# Tuning an antibody Fv against MraZ, mutation by mutation

The starting design is an antibody Fv that rests both its heavy chain (HC) and light chain (LC) on loops and helices of the target, the transcriptional regulator MraZ from Litoribacter. Every structure and outcome here is computed, not measured.

Target: MANFLSTFECKLDAKGRLVLPAKFKAALPEVQGGELILNLDKSGCVEIHVANDYQRRIGAKISNLDEFDPKAKALRRVLMARVSEVELDSAGRMLVPKNVLVHAGIDREAVLVGVGRYIEMWSPERFKESQNSLSEEEEAELIAKYLSQ

Starting design: VH: DVQLQESGPSLVKPSQTLSLTCSVTGDSVAFGQWSWIRKFPGNRLEYMGYVFGEELTIYNPSLKSRISITRDTSKNQYYLDLNSVTTEDTATYYCANLFSFYWGQGTLVTVSA VL: DIVLTQSPATLSVTPGNSVSLSCRASQSVNSFLHWYQQKSHESPRLLIKAASDRASGIPSRFSGSGSGTDFTLSINSVETEDFGMYFCQQQGSAPYTFGGGTKLEIK

This is the structural model for those sequences.
Amino acid sequence: MANFLSTFECKLDAKGRLVLPAKFKAALPEVQGGELILNLDKSGCVEIHVANDYQRRIGAKISNLDEFDPKAKALRRVLMARVSEVELDSAGRMLVPKNVLVHAGIDREAVLVGVGRYIEMWSPERFKESQNSLSEEEEAELIAKYLSQ
Amino acid sequence: DVQLQESGPSLVKPSQTLSLTCSVTGDSVAFGQWSWIRKFPGNRLEYMGYVFGEELTIYNPSLKSRISITRDTSKNQYYLDLNSVTTEDTATYYCANLFSFYWGQGTLVTVSA
Amino acid sequence: DIVLTQSPATLSVTPGNSVSLSCRASQSVNSFLHWYQQKSHESPRLLIKAASDRASGIPSRFSGSGSGTDFTLSINSVETEDFGMYFCQQQGSAPYTFGGGTKLEIK
Repeated sequence: MANFLSTFECKLDAKGRLVLPAKFKAALPEVQGGELILNLDKSGCVEIHVANDYQRRIGAKISNLDEFDPKAKALRRVLMARVSEVELDSAGRMLVPKNVLVHAGIDREAVLVGVGRYIEMWSPERFKESQNSLSEEEEAELIAKYLSQ
Repeated sequence: DVQLQESGPSLVKPSQTLSLTCSVTGDSVAFGQWSWIRKFPGNRLEYMGYVFGEELTIYNPSLKSRISITRDTSKNQYYLDLNSVTTEDTATYYCANLFSFYWGQGTLVTVSA
Repeated sequence: DIVLTQSPATLSVTPGNSVSLSCRASQSVNSFLHWYQQKSHESPRLLIKAASDRASGIPSRFSGSGSGTDFTLSINSVETEDFGMYFCQQQGSAPYTFGGGTKLEIK
């Protein structure tokens, strides 16, 4: 099971390719670790998942939605439209799809944040704003709620 | 310092193609998103679109297939082509990078018979 | 496309007084909204980026607030140099869009 930690600043090349940081590459599974899923998050970031892990945890839940319920069909369509497959090349680069760049508001730089099971990809400005989303008091309150046992 | 400068004709006849050039110094058009914006008489701003990379373009749907934004990395320039213009395309045209917040000074283009 | 609605269209104010300008988005743009000032025959000048982050060199009498769909630009103690057009611009969802503008004029 992959465990992604640390934060890295990355640059995109002129073709929109991004080199995955070496520490994240080292955390990939040895078998099919270069097969990745990009998921467009409503916060304005992109989640980068190992494809097999995504399918096991999330893909199965989506495929179990009731195919005859109009609202469940709409939800499946919305969720699946946010997902793209990419592969790392031999140099450890991935070509970031056009819709992913547009979604994240990425110009030429990205911030990649390991959040355990997956990686978040942000534009630098959006990442800065995400760090201001919780006050010190609110952070302490949420820590007590979710992390105290 | 980054500087953007628009150039092109100030008068275009209806039905012709409006073609403008943005010359960039202090930064490279090979990287990032490079935009065109216009200001109509009456002070309304309209985002026209951008070019990013070799083939990624995003255009305002109101301009549909009339608009083309391209770049030339060897000249460090990018371009606006707007086809089949009418008098309603009379505006001040700006090139800009909306991520670094650099704007050209603008060029007024009048569409008149 | 995300429509930005600015109000009021025109705001008359005596220098020294404070004003607030509104920008409402047709759907959430998170915090990815910018405010520009534009005077006659000039390029737009960035005032506030990302809803609340004042741009370099902008006087502290300018401040921005809001997130999601409702945004406000506040000008404390308006000065004569502040008259002109004010635009909001969303950069959360391409194609990006501008509001219709608010004209700030002397009363």

Numbering runs sequentially along each chain rather than following an antibody scheme. Binder residues are tagged HC or LC, and untagged ones belong to MraZ.

HC Phe31 lies against Asp13, Ala14 and Arg108 and makes a backbone hydrogen bond to Arg108, which also forms a salt bridge with HC Asp27. HC Gln33 has a backbone hydrogen bond to Asp107, and HC Phe99 covers Gly105 and Asp107. HC Phe52 meets Leu101, while HC Leu56 meets Lys98.

LC Phe32 rests on Gly44 and Arg126. LC Asn30 hydrogen-bonds to the Lys42 backbone, and LC Gln91 makes a backbone hydrogen bond to Arg126. LC Asp53 pairs with Lys128 but sits near the like-charged Glu125.

Each design is built on the best one so far, which I call the template.

## 1. Leucine in place of HC Phe31, arginine in place of HC Gly32

Per the model, binding moves downward relative to the template. No reliable pose emerges, so any explanation is inference. Leucine gives up the ring lying on Asp13, Ala14 and Arg108, while arginine adds bulk and positive charge where glycine just grazed Asp107 and Arg108. Either could hurt.

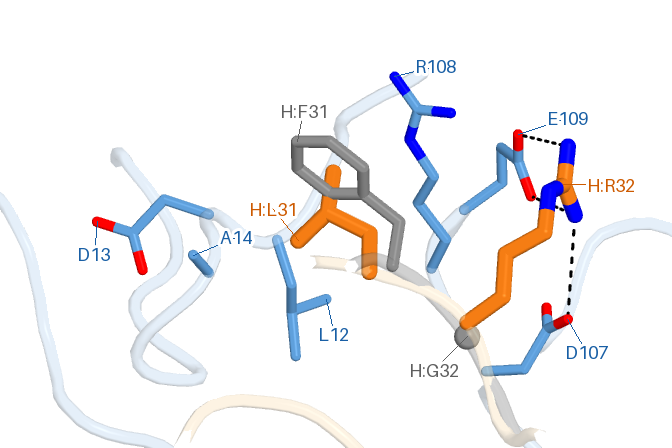
Leucine in place of HC Phe31 and arginine in place of HC Gly32 near Asp13, Ala14, Asp107 and Arg108, with old side chains gray, new ones orange and target residues blue. Dashes in these pictures mark polar contacts in a single prediction; the text counts only contacts that most of the models share.

## 2. Glycine in place of HC Asp27, threonine in place of HC Leu56

If I had to sum up this prediction in a word, it'd be worse. The binder's placement is uncertain, but glycine cannot keep the salt bridge to Arg108, and threonine offers Lys98 less hydrocarbon to lean on. I can't separate those costs.

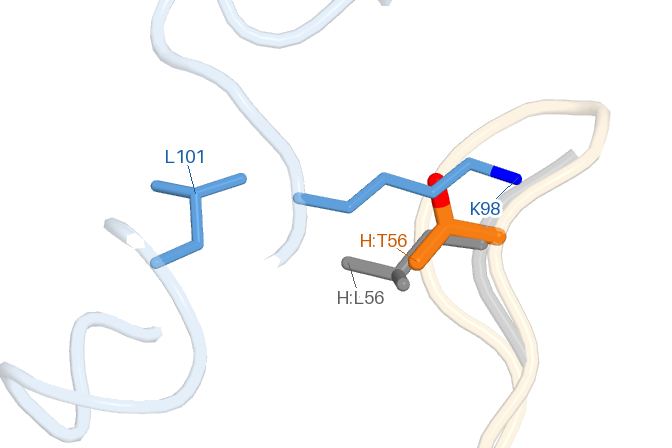
Threonine in place of HC Leu56 near Lys98 and Leu101, overlaid on the template's pose.

## 3. Tryptophan in place of both HC Phe31 and LC Phe32

The model suggests that this pair hinders recognition of MraZ, and it finds no convincing arrangement. Both phenylalanines already lie against the target, so larger rings may not fit.

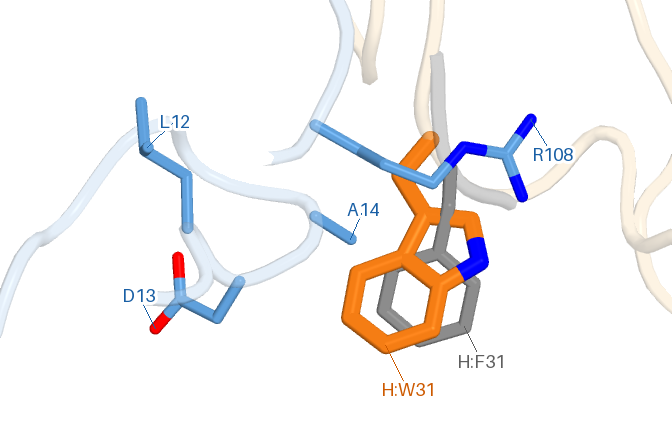
Tryptophan in place of HC Phe31 beside Leu12, Asp13, Ala14 and Arg108.

## 4. Tryptophan in place of LC Phe32

Predicted binding moves downward, again without a trustworthy pose. This mutation is therefore harmful alone, perhaps by crowding Gly44 and Arg126. Whether the HC tryptophan also hurt design 3 remains open.

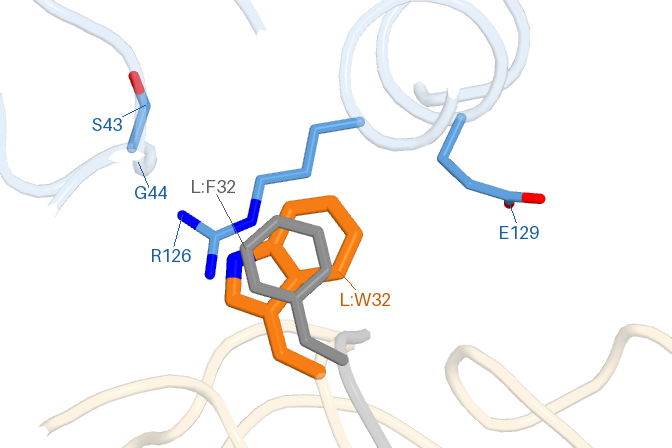
Tryptophan in place of LC Phe32 beside Ser43, Gly44, Arg126 and Glu129.

## 5. Phenylalanine in place of HC Tyr50, glutamate in place of HC Phe99

In a word, the computed result is worse. HC Tyr50 only brushed Val102, whereas HC Phe99 covered Gly105 and Asp107. I suspect repulsion between the new glutamate and Asp107, though two mutations and an unsettled pose can't establish that.

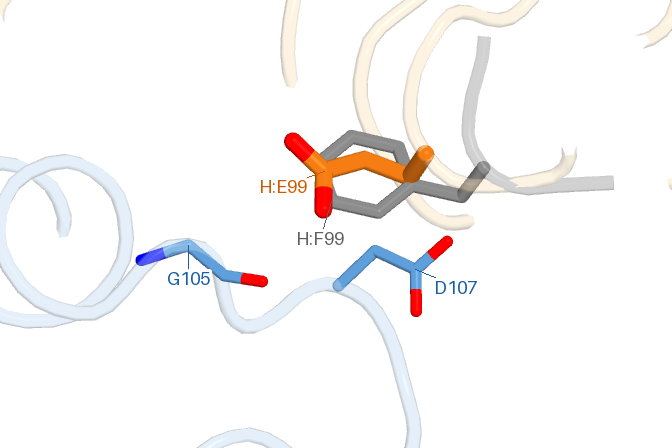
Glutamate in place of HC Phe99 beside Gly105 and Asp107.

## 6. Histidine in place of HC Tyr50, tyrosine in place of HC Asn97

The model suggests that these mutations impair recognition. The old residues only skimmed Val102 and Arg108, respectively, and the new ones can't be placed reliably. The contacts don't explain this loss.

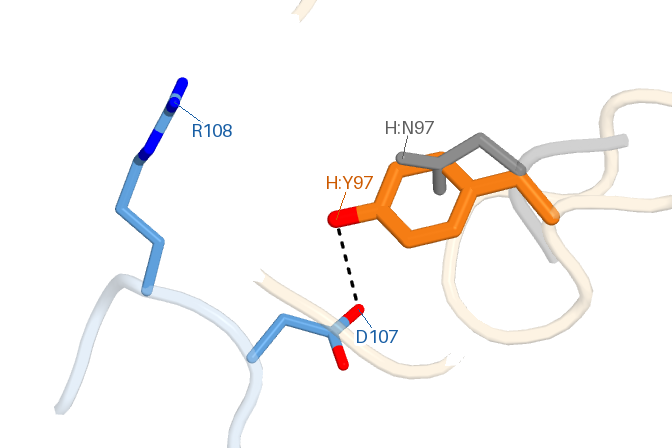
Tyrosine in place of HC Asn97 beside Asp107 and Arg108.

## 7. Isoleucine in place of HC Phe31, valine in place of HC Gln33

Modelled binding falls below the template's, and the complex is poorly defined. Isoleucine removes the flat ring from Asp13 and Ala14. Both replacements also branch close to the main chain, which might disturb this loop's backbone hydrogen bonds to Asp107 and Arg108.

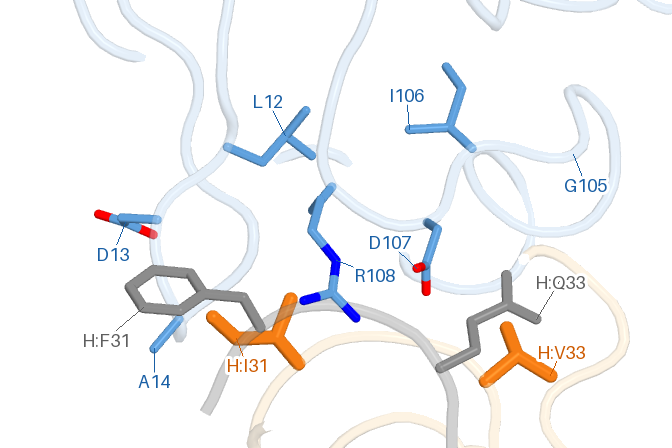
Isoleucine in place of HC Phe31 and valine in place of HC Gln33 near Asp13, Ala14, Asp107 and Arg108.

## 8. Aspartate in place of HC Glu54, threonine in place of LC Phe32

My word for this prediction is worse. There is no dependable pose to inspect, but HC Glu54 had no lasting target contact. Losing the LC ring from Gly44 and Arg126 seems the likelier cause.

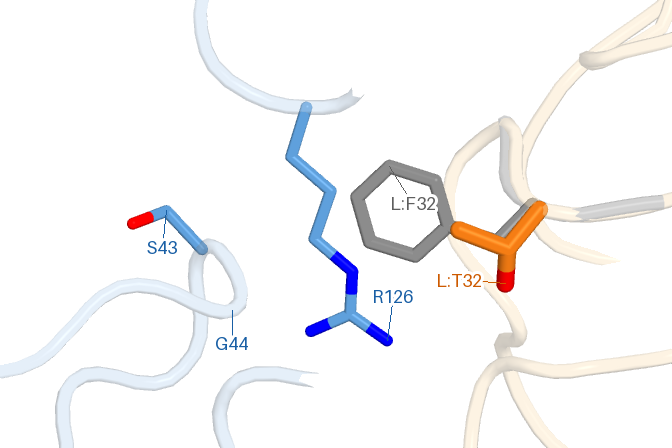
Threonine in place of LC Phe32 near Ser43, Gly44 and Arg126, overlaid on the template's pose.

## 9. Tryptophan in place of LC Gly92

The model suggests that this mutation greatly enhances recognition, and the design becomes the template. Glycine hardly reached His103 and Arg126. Tryptophan spreads over Ser43, Gly44 and Arg126 and adds a backbone hydrogen bond to Arg126. It probably fills vacant space, since a broad indole suits both an exposed glycine backbone and an arginine side chain.

Nearby, LC Phe32 gains contact with Glu125 and Glu129. The predicted gain comes despite HC Phe31 losing its packing against Arg108, HC Phe99 leaving Gly105, and LC Asn30 losing its bond to Lys42.

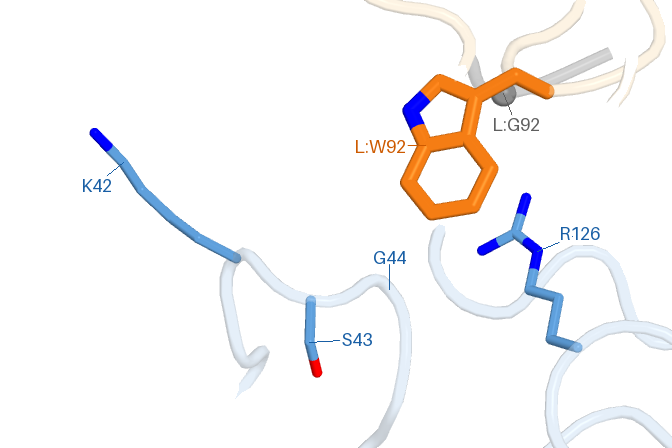
Tryptophan in place of LC Gly92 beside Lys42, Ser43, Gly44 and Arg126.

## 10. Isoleucine in place of HC Phe99

Summed up briefly, the prediction is far worse. The template's ring lies on Asp107, and with isoleucine the model no longer settles on a pose. Hydrophobicity alone apparently isn't enough here.

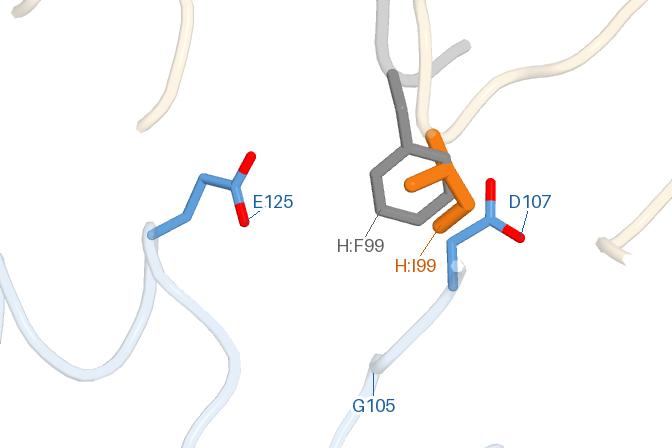
Isoleucine in place of HC Phe99 near Gly105, Asp107 and Glu125.

## 11. Asparagine in place of HC Phe99

Per the model, binding moves downward, though less steeply than with isoleucine. Asparagine keeps the contact with Asp107. Its flat, neutral amide may partly imitate the ring, but with less surface to offer.

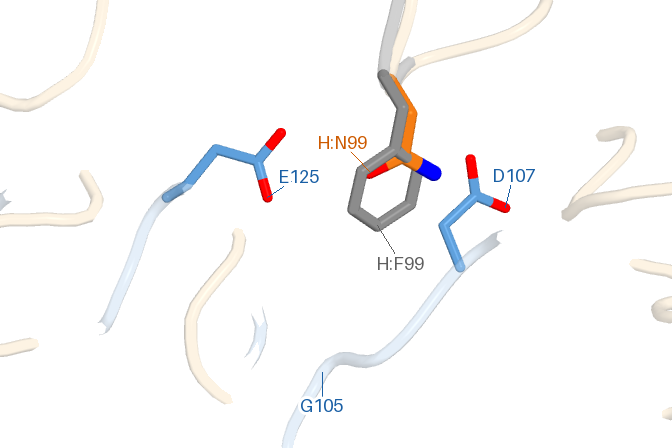
Asparagine in place of HC Phe99 near Gly105, Asp107 and Glu125.

## 12. Serine in place of HC Phe31

The model suggests that serine severely hinders recognition. The backbone hydrogen bond to Arg108 survives, but the packing against Asp13 and Ala14 disappears. As this is a single mutation, it is good evidence that the ring itself matters.

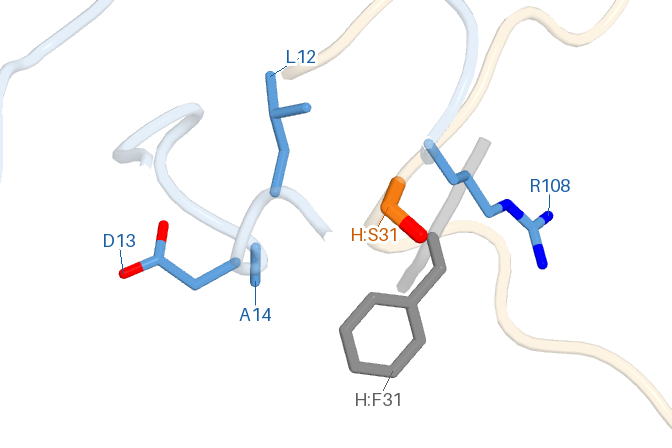
Serine in place of HC Phe31 beside Leu12, Asp13, Ala14 and Arg108.

## 13. Serine in place of HC Gly53, arginine in place of LC Asn30

Predicted binding moves upward, and both mutations join the template. LC Asn30 had no stable partner left. Arginine reaches Glu129, lying against it in a salt bridge, and hydrogen-bonds to the Ser43 backbone. HC Ser53 only grazes Ala14, as glycine did.

Elsewhere, HC Phe31 regains its packing with Arg108, HC Gln33 settles against Asp107, and HC Phe52 trades Asp107 for Gly16. The arginine looks like the main contributor, but no design isolates it.

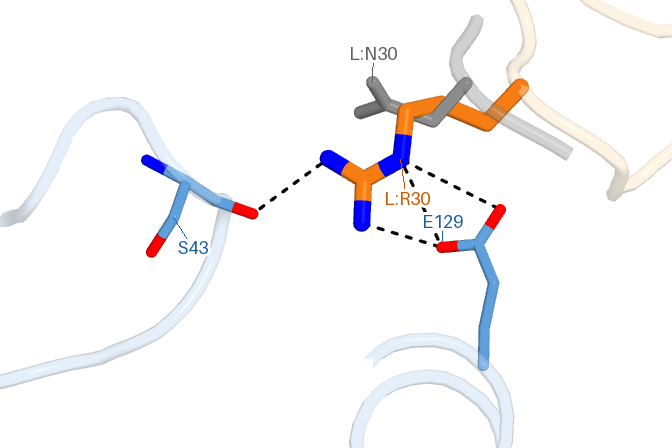
Arginine in place of LC Asn30 beside Ser43 and Glu129.

## 14. Arginine in place of HC Ser100, tryptophan in place of LC Ala94

In a word, the prediction is better, and both mutations carry forward. Neither old residue engaged MraZ consistently. HC Arg100 now forms a salt bridge with Asp107 and lies against Arg108 despite their like charges, while LC Trp94 covers hydrophobic Val102. Either or both could explain the gain.

HC Phe99 also recovers Gly105. In exchange, HC Phe31 loses its backbone bond to Arg108, HC Gln33 its packing with Asp107, and HC Leu56 a contact with Leu101.

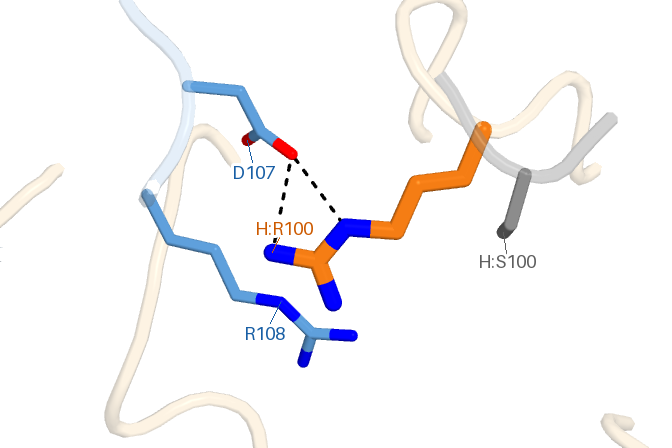
Arginine in place of HC Ser100 beside Asp107 and Arg108.

## 15. Serine in place of HC Phe31, arginine in place of HC Gln33

The model suggests that this pair hinders recognition. HC Arg33 keeps glutamine's hydrogen bonds to Ile106 and Asp107, adds one to the Leu101 backbone, and rests on Gly105 and Asp107. HC Leu56 regains Leu101 too. However, HC Ser31 abandons Asp13 and Ala14 and scarcely reaches Arg108. Given design 12, the missing ring plausibly outweighs the added contacts.

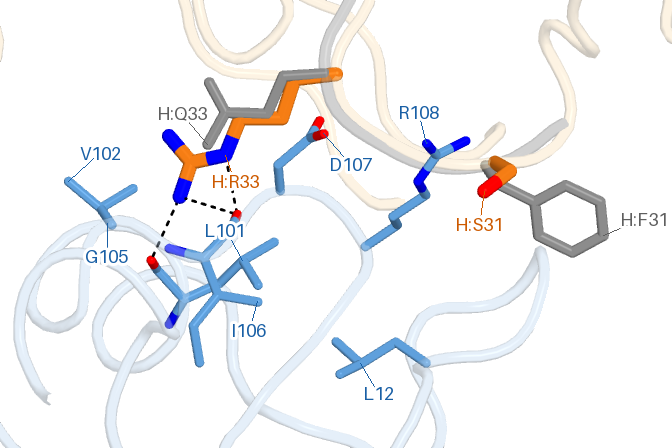
Serine in place of HC Phe31 and arginine in place of HC Gln33 near Leu101, Gly105, Ile106, Asp107 and Arg108.

## 16. Arginine in place of HC Gln33, threonine in place of LC Asp53

Modelled binding moves sharply downward. HC Arg33 makes the same contacts as in design 15, and HC Leu56 again reaches Leu101. LC Asp53 only brushes Lys128 in this template, and threonine finds no regular partner. Meanwhile, LC Trp94 loses Val102.

That loss may contribute, but the contacts don't readily explain so large a drop. The arginine appears in two losing designs and never alone, so its role is unresolved.

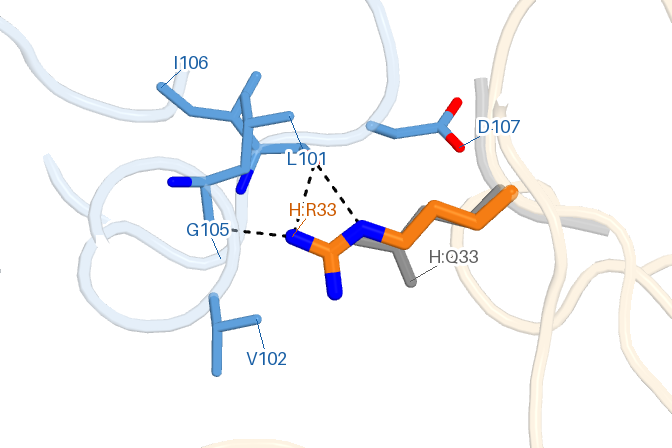
Arginine in place of HC Gln33 near Leu101, Val102, Gly105, Ile106 and Asp107.

## The resulting design and what MraZ wants

Design 14 is the overall best, with a confidently modelled interface and far better predicted binding than the start. It carries HC Ser53, HC Arg100, LC Arg30, LC Trp92 and LC Trp94.

Final design: VH: DVQLQESGPSLVKPSQTLSLTCSVTGDSVAFGQWSWIRKFPGNRLEYMGYVFSEELTIYNPSLKSRISITRDTSKNQYYLDLNSVTTEDTATYYCANLFRFYWGQGTLVTVSA VL: DIVLTQSPATLSVTPGNSVSLSCRASQSVRSFLHWYQQKSHESPRLLIKAASDRASGIPSRFSGSGSGTDFTLSINSVETEDFGMYFCQQQWSWPYTFGGGTKLEIK

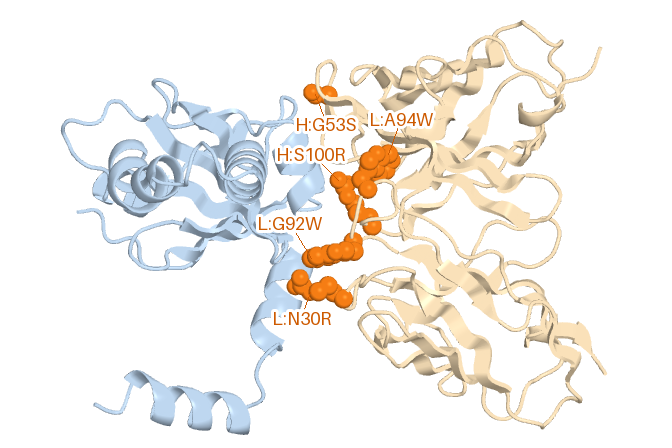
The whole final complex, with MraZ pale blue, the binder pale orange and side chains that differ from the start as orange spheres.

The predictions favor aromatic rings in specific places. Tryptophan at LC 92, over Gly44 and Arg126, is the only gain traced to a single mutation. Phenylalanine is preferred at HC 31 against Asp13 and Ala14, at HC 99 against Gly105 and Asp107, and at LC 32 against Arg126.

Around those rings, the favored design matches charges: LC Arg30 with Glu129, HC Arg100 with Asp107, and HC Asp27 with Arg108. It also covers the Lys98 to Val102 helix with hydrophobic HC Phe52, HC Leu56, HC Ile58 and LC Trp94. Support for these is less direct, coming from paired mutations or contacts alone.

The predictions argue against shrinking HC Phe31, enlarging LC Phe32, or swapping HC Phe99 for a branched, small polar or probably acidic side chain. They also favor keeping HC Gln33 and LC Asp53, since extra contacts from an arginine at HC 33 do not bring better predicted binding in either pairing tried.